User: The target is a bacterial DNA-binding protein. The site spans helices, adjoining strand residues and nearby loops, and the binder is an 84-residue minibinder.

Target sequence: MTKADVVNIIANATGLTKVETEAVVNGFISTIRDALKEGNGIEIRGFGTFKVREKRPRVARNPRTGEKVNIPNKFVPIFKPSKELKNLVDNQHKRL

Starting binder sequence: SMERFTKLLAENPNAFENVREAGKKLLEAYRSYMRNPYGMRSIFIELRDEALSLTLSTSNPQSKIVAILLLFAAAELAIRAPKS

Structure prediction before any mutation:
Amino acid sequence: MTKADVVNIIANATGLTKVETEAVVNGFISTIRDALKEGNGIEIRGFGTFKVREKRPRVARNPRTGEKVNIPNKFVPIFKPSKELKNLVDNQHKRL
Amino acid sequence: SMERFTKLLAENPNAFENVREAGKKLLEAYRSYMRNPYGMRSIFIELRDEALSLTLSTSNPQSKIVAILLLFAAAELAIRAPKS
């Protein structure tokens, strides 16, 4: 399923044109992207939370040589599903 | 369900008051629609247009996401409601 498929589904459900629906879907995506870029989280209750997680710098060893490697800090976007979404997915797949 | 979804949007503590108030209006309208759908189409159209205005005017990311979801919900209800 692509973004275009999602736009078609929502347009059919809402009676909005495909052009209007695509603009709003793009706005939804860009709002989340821009919030994460600024370090802000987005909570969608019943669905999940988009947020930024810091991977702290650490020292590891090269598994082939045993040499110490400094791994610098990194910031990554993550999605934390709600309990409701987790249960919905688990229950549906158990019925298959 | 639409009622539970609309309630969650209306009660989001991180959204601006005007967006939460739009959500409360939509929830009340949905409850009225469930009792008697006549005359509700124009009300959902008004709420759709209010949610669109909030979507375009709101810079707060959490409030914008809630406004977008209200927009889609109100638009769907407007199409479901019988013409009067």

How do the two fit together?

Reply: Every structure and binding outcome here is computed, not measured. The binder mainly uses helix 4, whose I65 nestles among target F28, T31, I32, I42 and I44. From helix 1, binder R4 forms a salt bridge with target E84, and binder L8 rests against target R45. Each trial edits the incumbent, meaning the best design so far, and is compared with it.

User: What does I68→Q do?

Reply: The variant is predicted to bind more weakly. In helix 4, isoleucine lies against target V24 and F28, whereas the glutamine variant has no reliable placement. A polar amide probably suits this hydrophobic surface less well.

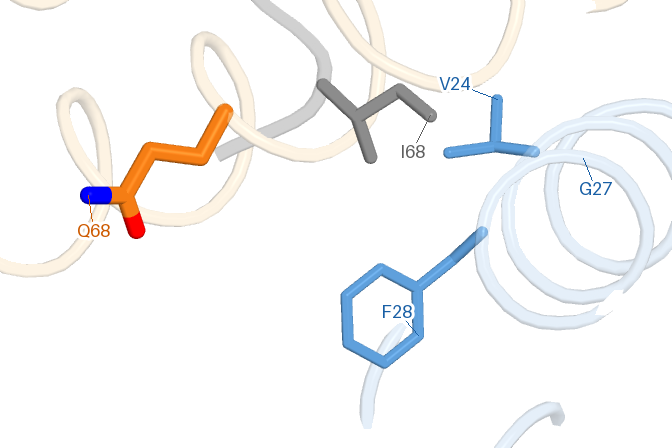
Binder I68→Q near target V24, G27 and F28, with the old side chain gray, the new one orange and target residues blue. Only one of the repeated predictions is pictured each time, with dashes for its possible hydrogen bonds; some don't hold up in repeat predictions, and the text doesn't count them.

User: What about I79→H?

Reply: This is a better predicted binder and becomes the incumbent. Histidine keeps isoleucine's contacts from helix 4 to target T14 and G15, while binder F72 gains target V25 and loses T14. A ring capable of hydrogen bonding may suit the polar groups where the target helix turns into a loop, though the local contacts alone do not explain the gain.

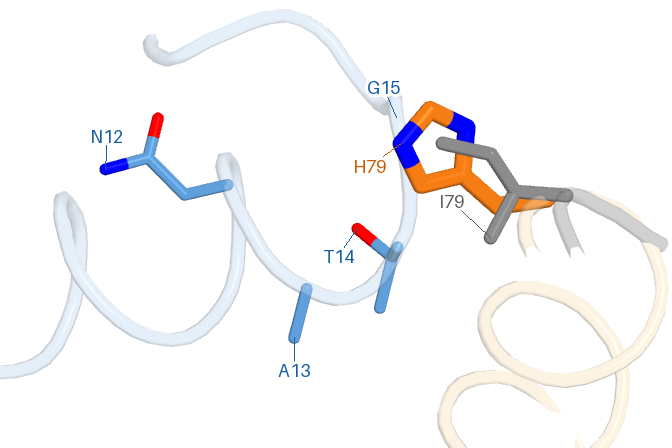
Binder I79→H beside target N12, A13, T14 and G15.

User: How does binder N12→R fare?

Reply: The calculation strongly disfavors it. The binder's loop asparagine hydrogen-bonds to the backbone of target E43 and leans on R45. With arginine, the binding arrangement is uncertain. A long, positive side chain may be unwelcome beside the target's own arginine.

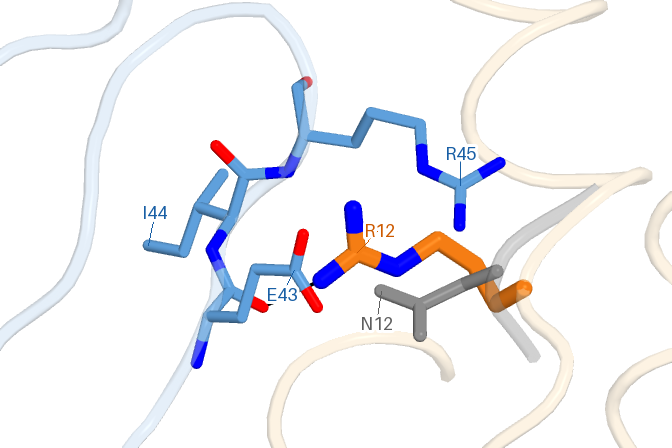
Binder N12→R with target E43, I44 and R45.

User: And P61→T + E76→N?

Reply: Together they give a much poorer predicted binder. In helix 4, P61 meets target A35, and E76 meets target A13 and T14. The variant cannot be placed with confidence. Losing proline's rigid ring or glutamate's reach could matter, but the trial does not separate them.

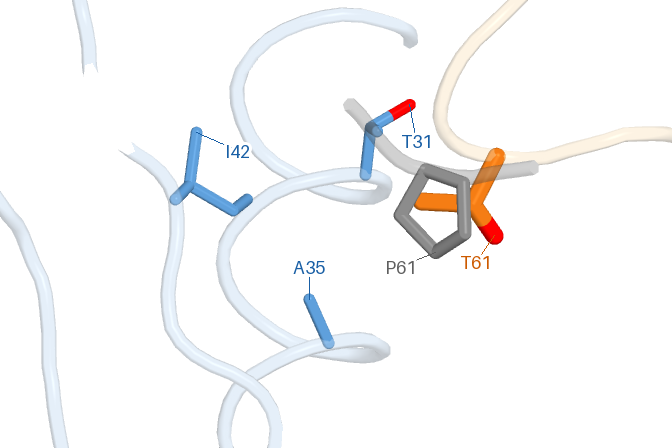
Binder P61→T near target T31, A35 and I42.

User: What happens with I68→V?

Reply: Binding is predicted to be far weaker. Isoleucine's contacts with target V24 and F28 give way to an uncertain complex. Valine is still hydrophobic and branched, but one carbon smaller. Taken with the glutamine result, this suggests that the position needs reach as well as nonpolar character.

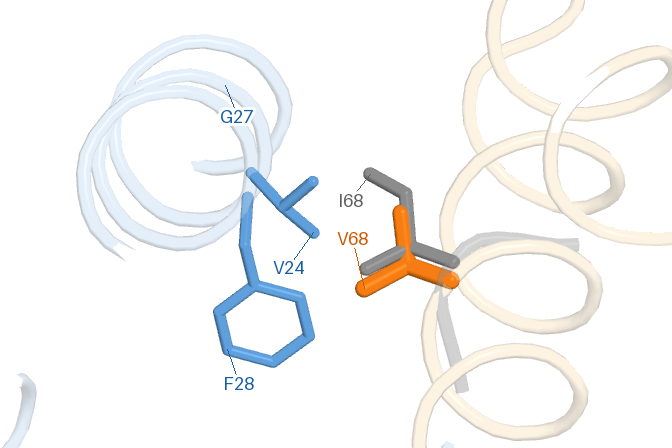
Binder I68→V beside target V24, G27 and F28.

User: How about F72→L?

Reply: This variant is predicted to bind more tightly, so L72 joins H79 in the incumbent. Phenylalanine reaches from helix 4 to target I10, L16, V24 and V25, while leucine retains only V24. Binder I68 also loses target V24, but binder H79 gains contact with target A13 and a hydrogen bond to the backbone of target N12. The smaller side chain may let the helix settle in a way that benefits H79.

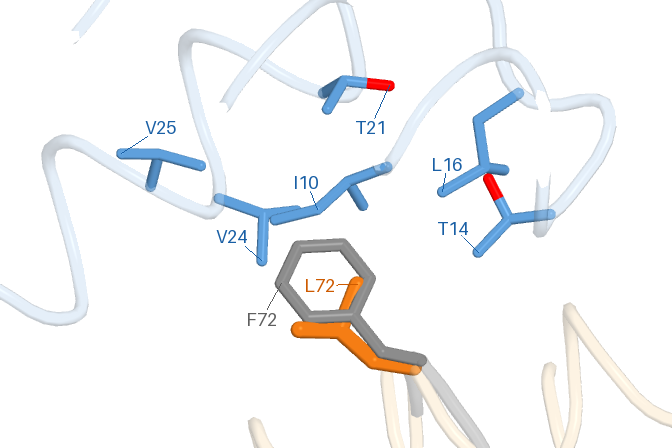
Binder F72→L among target I10, T14, L16, T21, V24 and V25.

User: What does A75→N do?

Reply: It is heavily disfavored by the calculation. This helix 4 alanine sits against target T14 and L16, and no dependable arrangement emerges with asparagine. The amide may be too large or too polar for a spot occupied by a methyl group.

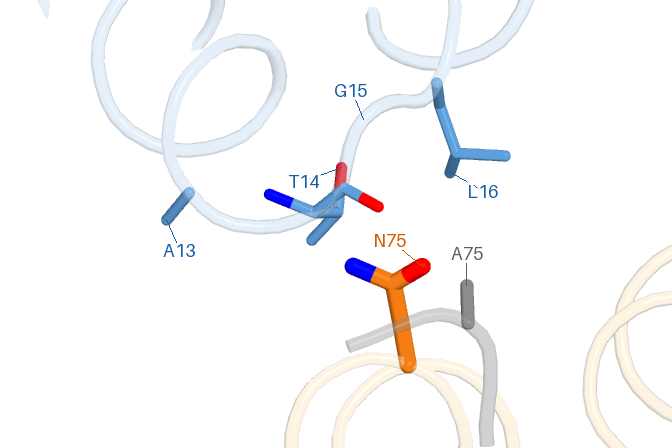
Binder A75→N near target A13, T14, G15 and L16.

User: And A75→Y?

Reply: Tyrosine makes a far poorer predicted binder. Alanine's fit against target T14 and L16 has no trustworthy counterpart in the variant. The ring offers more nonpolar surface, but there is probably no room for it.

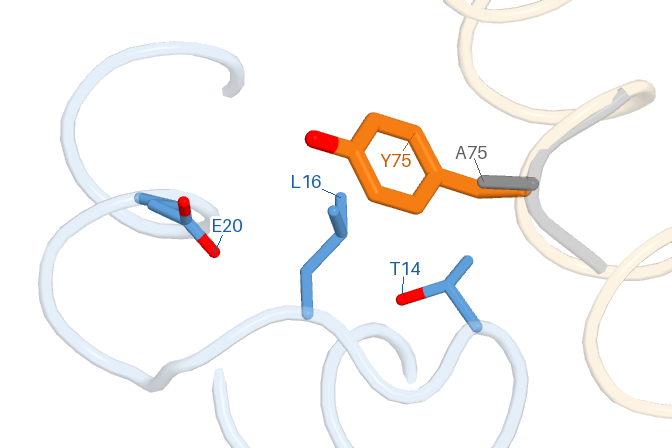
Binder A75→Y overlaid on the earlier design's pose, with target T14, L16 and E20.

User: What comes of binder N12→L + L72→Y?

Reply: The pair is predicted to bind much more weakly. In the incumbent, binder N12 only grazes target E43 and R45, and L72 touches target V24. The variant's position is unresolved. Tyrosine may crowd a nonpolar patch, and leucine removes a polar group from the loop, so either edit could be responsible.

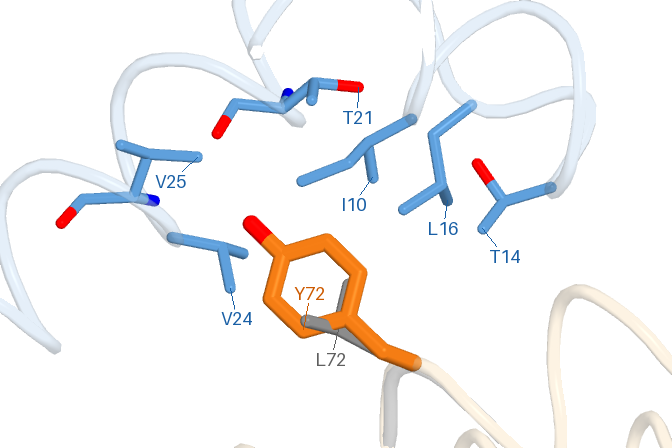
Binder L72→Y overlaid on the earlier design's pose, with target I10, T14, L16, T21, V24 and V25.

User: How does A75→S fare?

Reply: The calculation disfavors it by a wide margin. Where alanine meets target T14 and L16, serine yields no reliable contacts. Since serine is only a little larger, bulk seems an incomplete explanation. Burying a hydroxyl without a hydrogen-bond partner may also be costly.

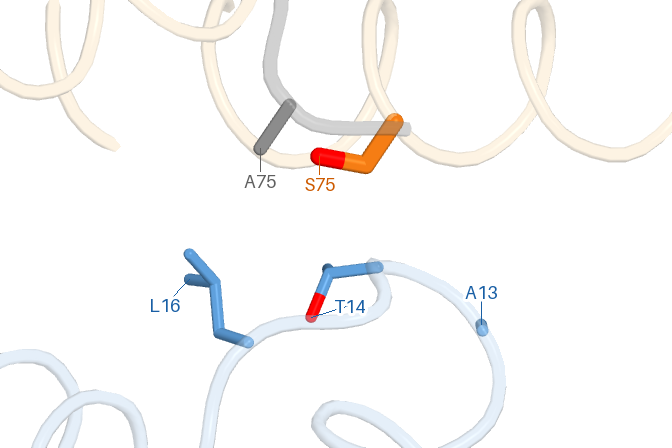
Binder A75→S beside target A13, T14 and L16.

User: What about Q62→R + I65→T?

Reply: Predicted binding is much weaker. In helix 4, Q62 hydrogen-bonds to the backbone of target E43, and I65 fills the largely hydrophobic patch between target F28 and I44. The variant has no convincing placement. Arginine could disrupt the hydrogen bond, and threonine could underfill the patch, but neither edit is tested alone.

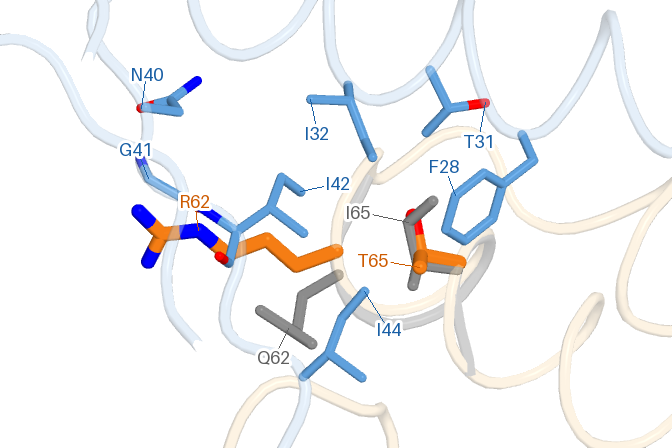
Binder Q62→R + I65→T overlaid on the earlier design's pose, with target F28, T31, I32, N40, G41, I42 and I44.

User: What happens with A75→E?

Reply: The result is a much poorer predicted binder. Alanine's contact with target T14 and L16 gives way to an ill-defined complex. Glutamate adds both length and charge, which probably suit this close, partly nonpolar contact badly.

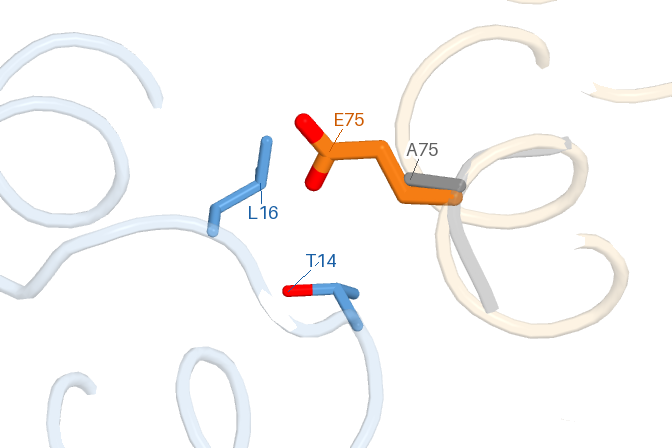
Binder A75→E overlaid on the earlier design's pose, with target T14 and L16.

User: And P61→Q + A75→L?

Reply: This combination is strongly disfavored by the calculation. The incumbent's P61 touches target A35, and its A75 touches target T14 and L16, but the variant's contacts are uncertain. Leucine's bulk would fit the pattern at position 75, although replacing proline may also contribute.

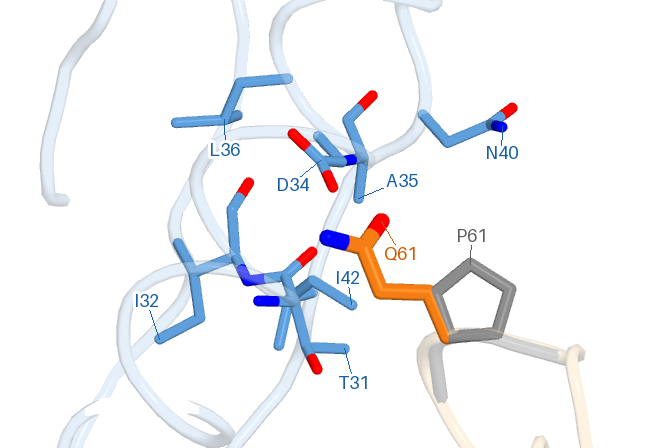
Binder P61→Q overlaid on the earlier design's pose, with target residues including T31, A35 and I42.

User: How about R4→Y + A75→E?

Reply: It is predicted to bind far more weakly. Binder R4 pairs with target E84, and A75 lies against target T14 and L16. No secure arrangement is found after the edits. Tyrosine cannot make the salt bridge, but A75→E is already very unfavorable alone, so the importance of R4 remains open.

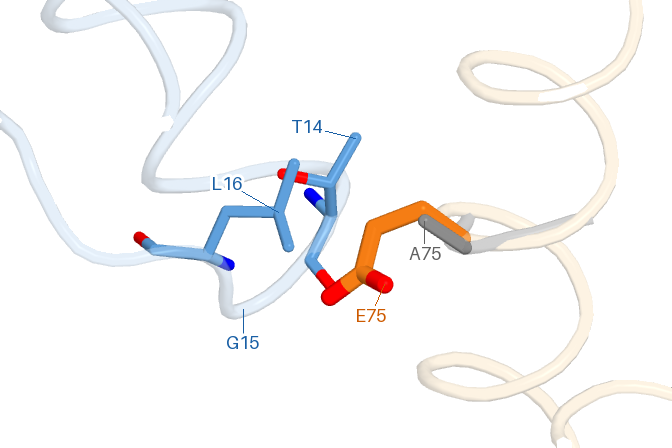
Binder A75→E overlaid on the earlier design's pose, with target T14, G15 and L16.

User: What does K64→H do?

Reply: Much weaker binding is predicted. Lysine extends from helix 4 to rest on target T31, while the histidine variant cannot be positioned reliably. Lysine's flexible hydrocarbon stem may provide a fit that a shorter, rigid ring cannot.

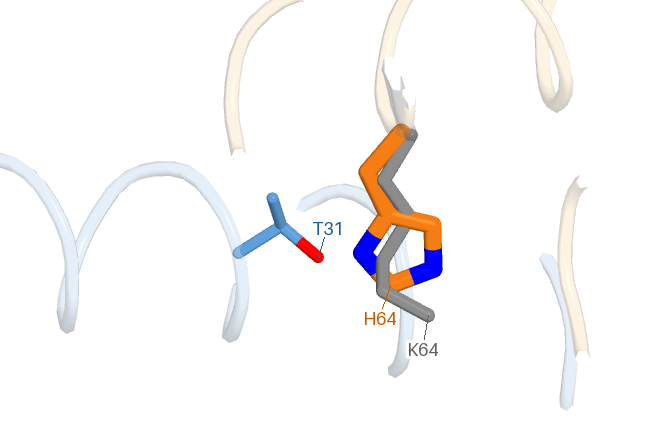
Binder K64→H overlaid on the earlier design's pose, with target T31.

User: What about binder N12→K?

Reply: Lysine gives a far poorer predicted binder. Asparagine only brushes target E43 and R45, whereas lysine hydrogen-bonds to the E43 backbone and lies against target I44 and R45. Those added contacts do not explain the loss. As with arginine here, positive charge near target R45 is a plausible cause.

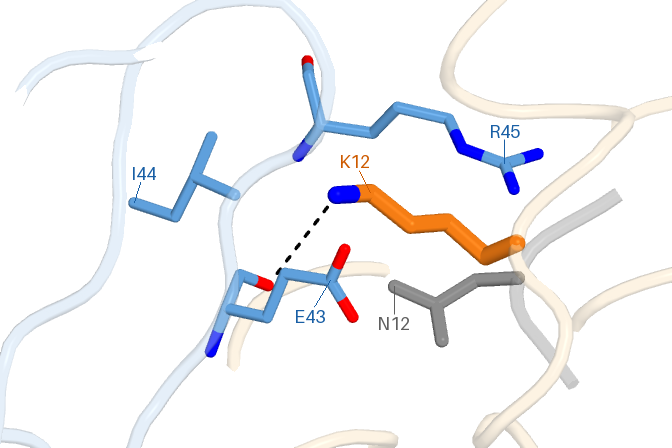
Binder N12→K beside target E43, I44 and R45.

User: How does E11→G + K64→W fare?

Reply: The calculation sharply disfavors the pair. Binder E11 in helix 1 makes a backbone hydrogen bond to target R45, and K64 meets target T31. How the variant would sit is unclear. Glycine may loosen the helix, or tryptophan may crowd the interface, and their effects cannot be separated.

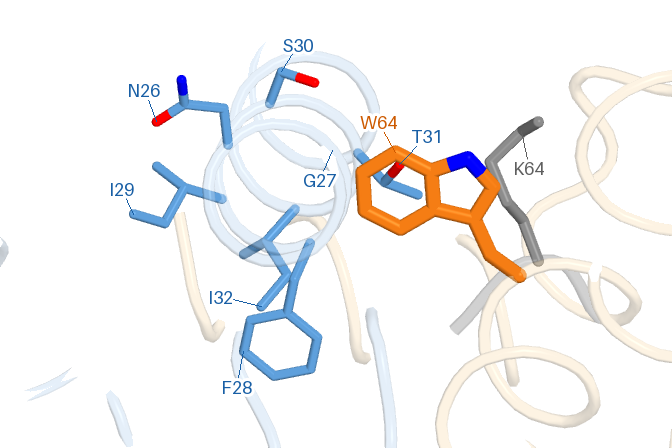
Binder K64→W overlaid on the earlier design's pose, with target N26 through I32.

User: And binder N12→D + T55→Y?

Reply: The pair is favored by the calculation, and both edits enter the incumbent. Aspartate, like asparagine, only skims target E43 and R45. In helix 3, T55 has no persistent target contact, while tyrosine lightly touches target G27 and T31. Elsewhere, binder I68 gains target G27, binder L69 loses target F28, and binder Q62 stops resting against target E43 but keeps its hydrogen bond. Aspartate may complement the charge of target R45, and tyrosine may extend the interface, but neither can be credited alone.

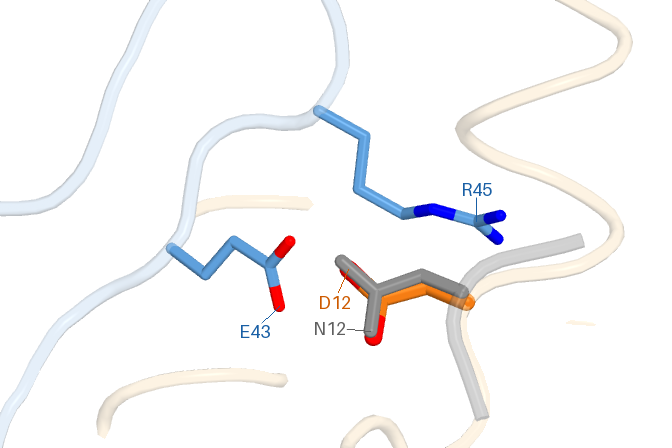
Binder N12→D near target E43 and R45.

User: Which design is best overall?

Reply: The design carrying binder N12→D + T55→Y + F72→L + I79→H is predicted to bind far more tightly than the start, and its interface is modelled with confidence.

Final binder sequence: SMERFTKLLAEDPNAFENVREAGKKLLEAYRSYMRNPYGMRSIFIELRDEALSLYLSTSNPQSKIVAILLLLAAAELAHRAPKS

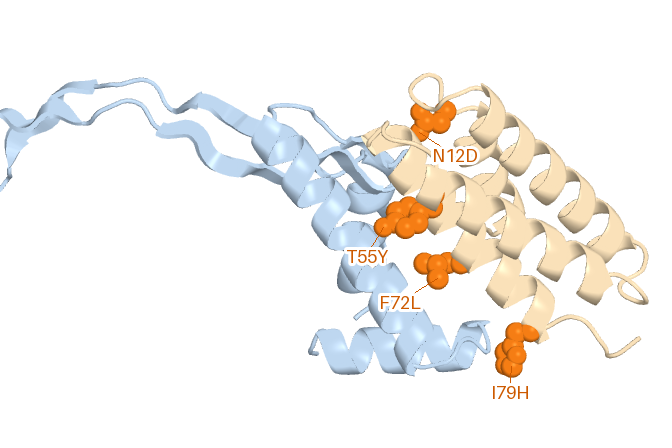
The whole final complex, with the target pale blue, the binder pale orange and side chains that differ from the start as orange spheres.

User: What does this target want from a binder?

Reply: The predictions favor a closely fitted, mostly nonpolar face on helix 4. Binder I65 sits between the target's helix and strand, I68 covers target G27 and F28, and L71 and L72 meet target V24. Size matters as well as polarity: isoleucine is preferred to valine or glutamine at 68, leucine to phenylalanine at 72, and alanine to every alternative tried at 75, against target T14 and L16.

Around that face, they favor histidine at 79, which hydrogen-bonds to the backbone of target N12, and lysine at 64 against target T31. The best design also keeps binder P61 on target A35, binder Q62 bonded to the target E43 backbone, binder R4 paired with target E84, and binder L8 and E11 at target R45, though no trial isolates these contributions. Binder D12 and Y55 are favored as a pair.

The predictions argue against positive charge at binder position 12, a shorter or polar side chain at 68, histidine at 64, and added bulk or polarity at 75.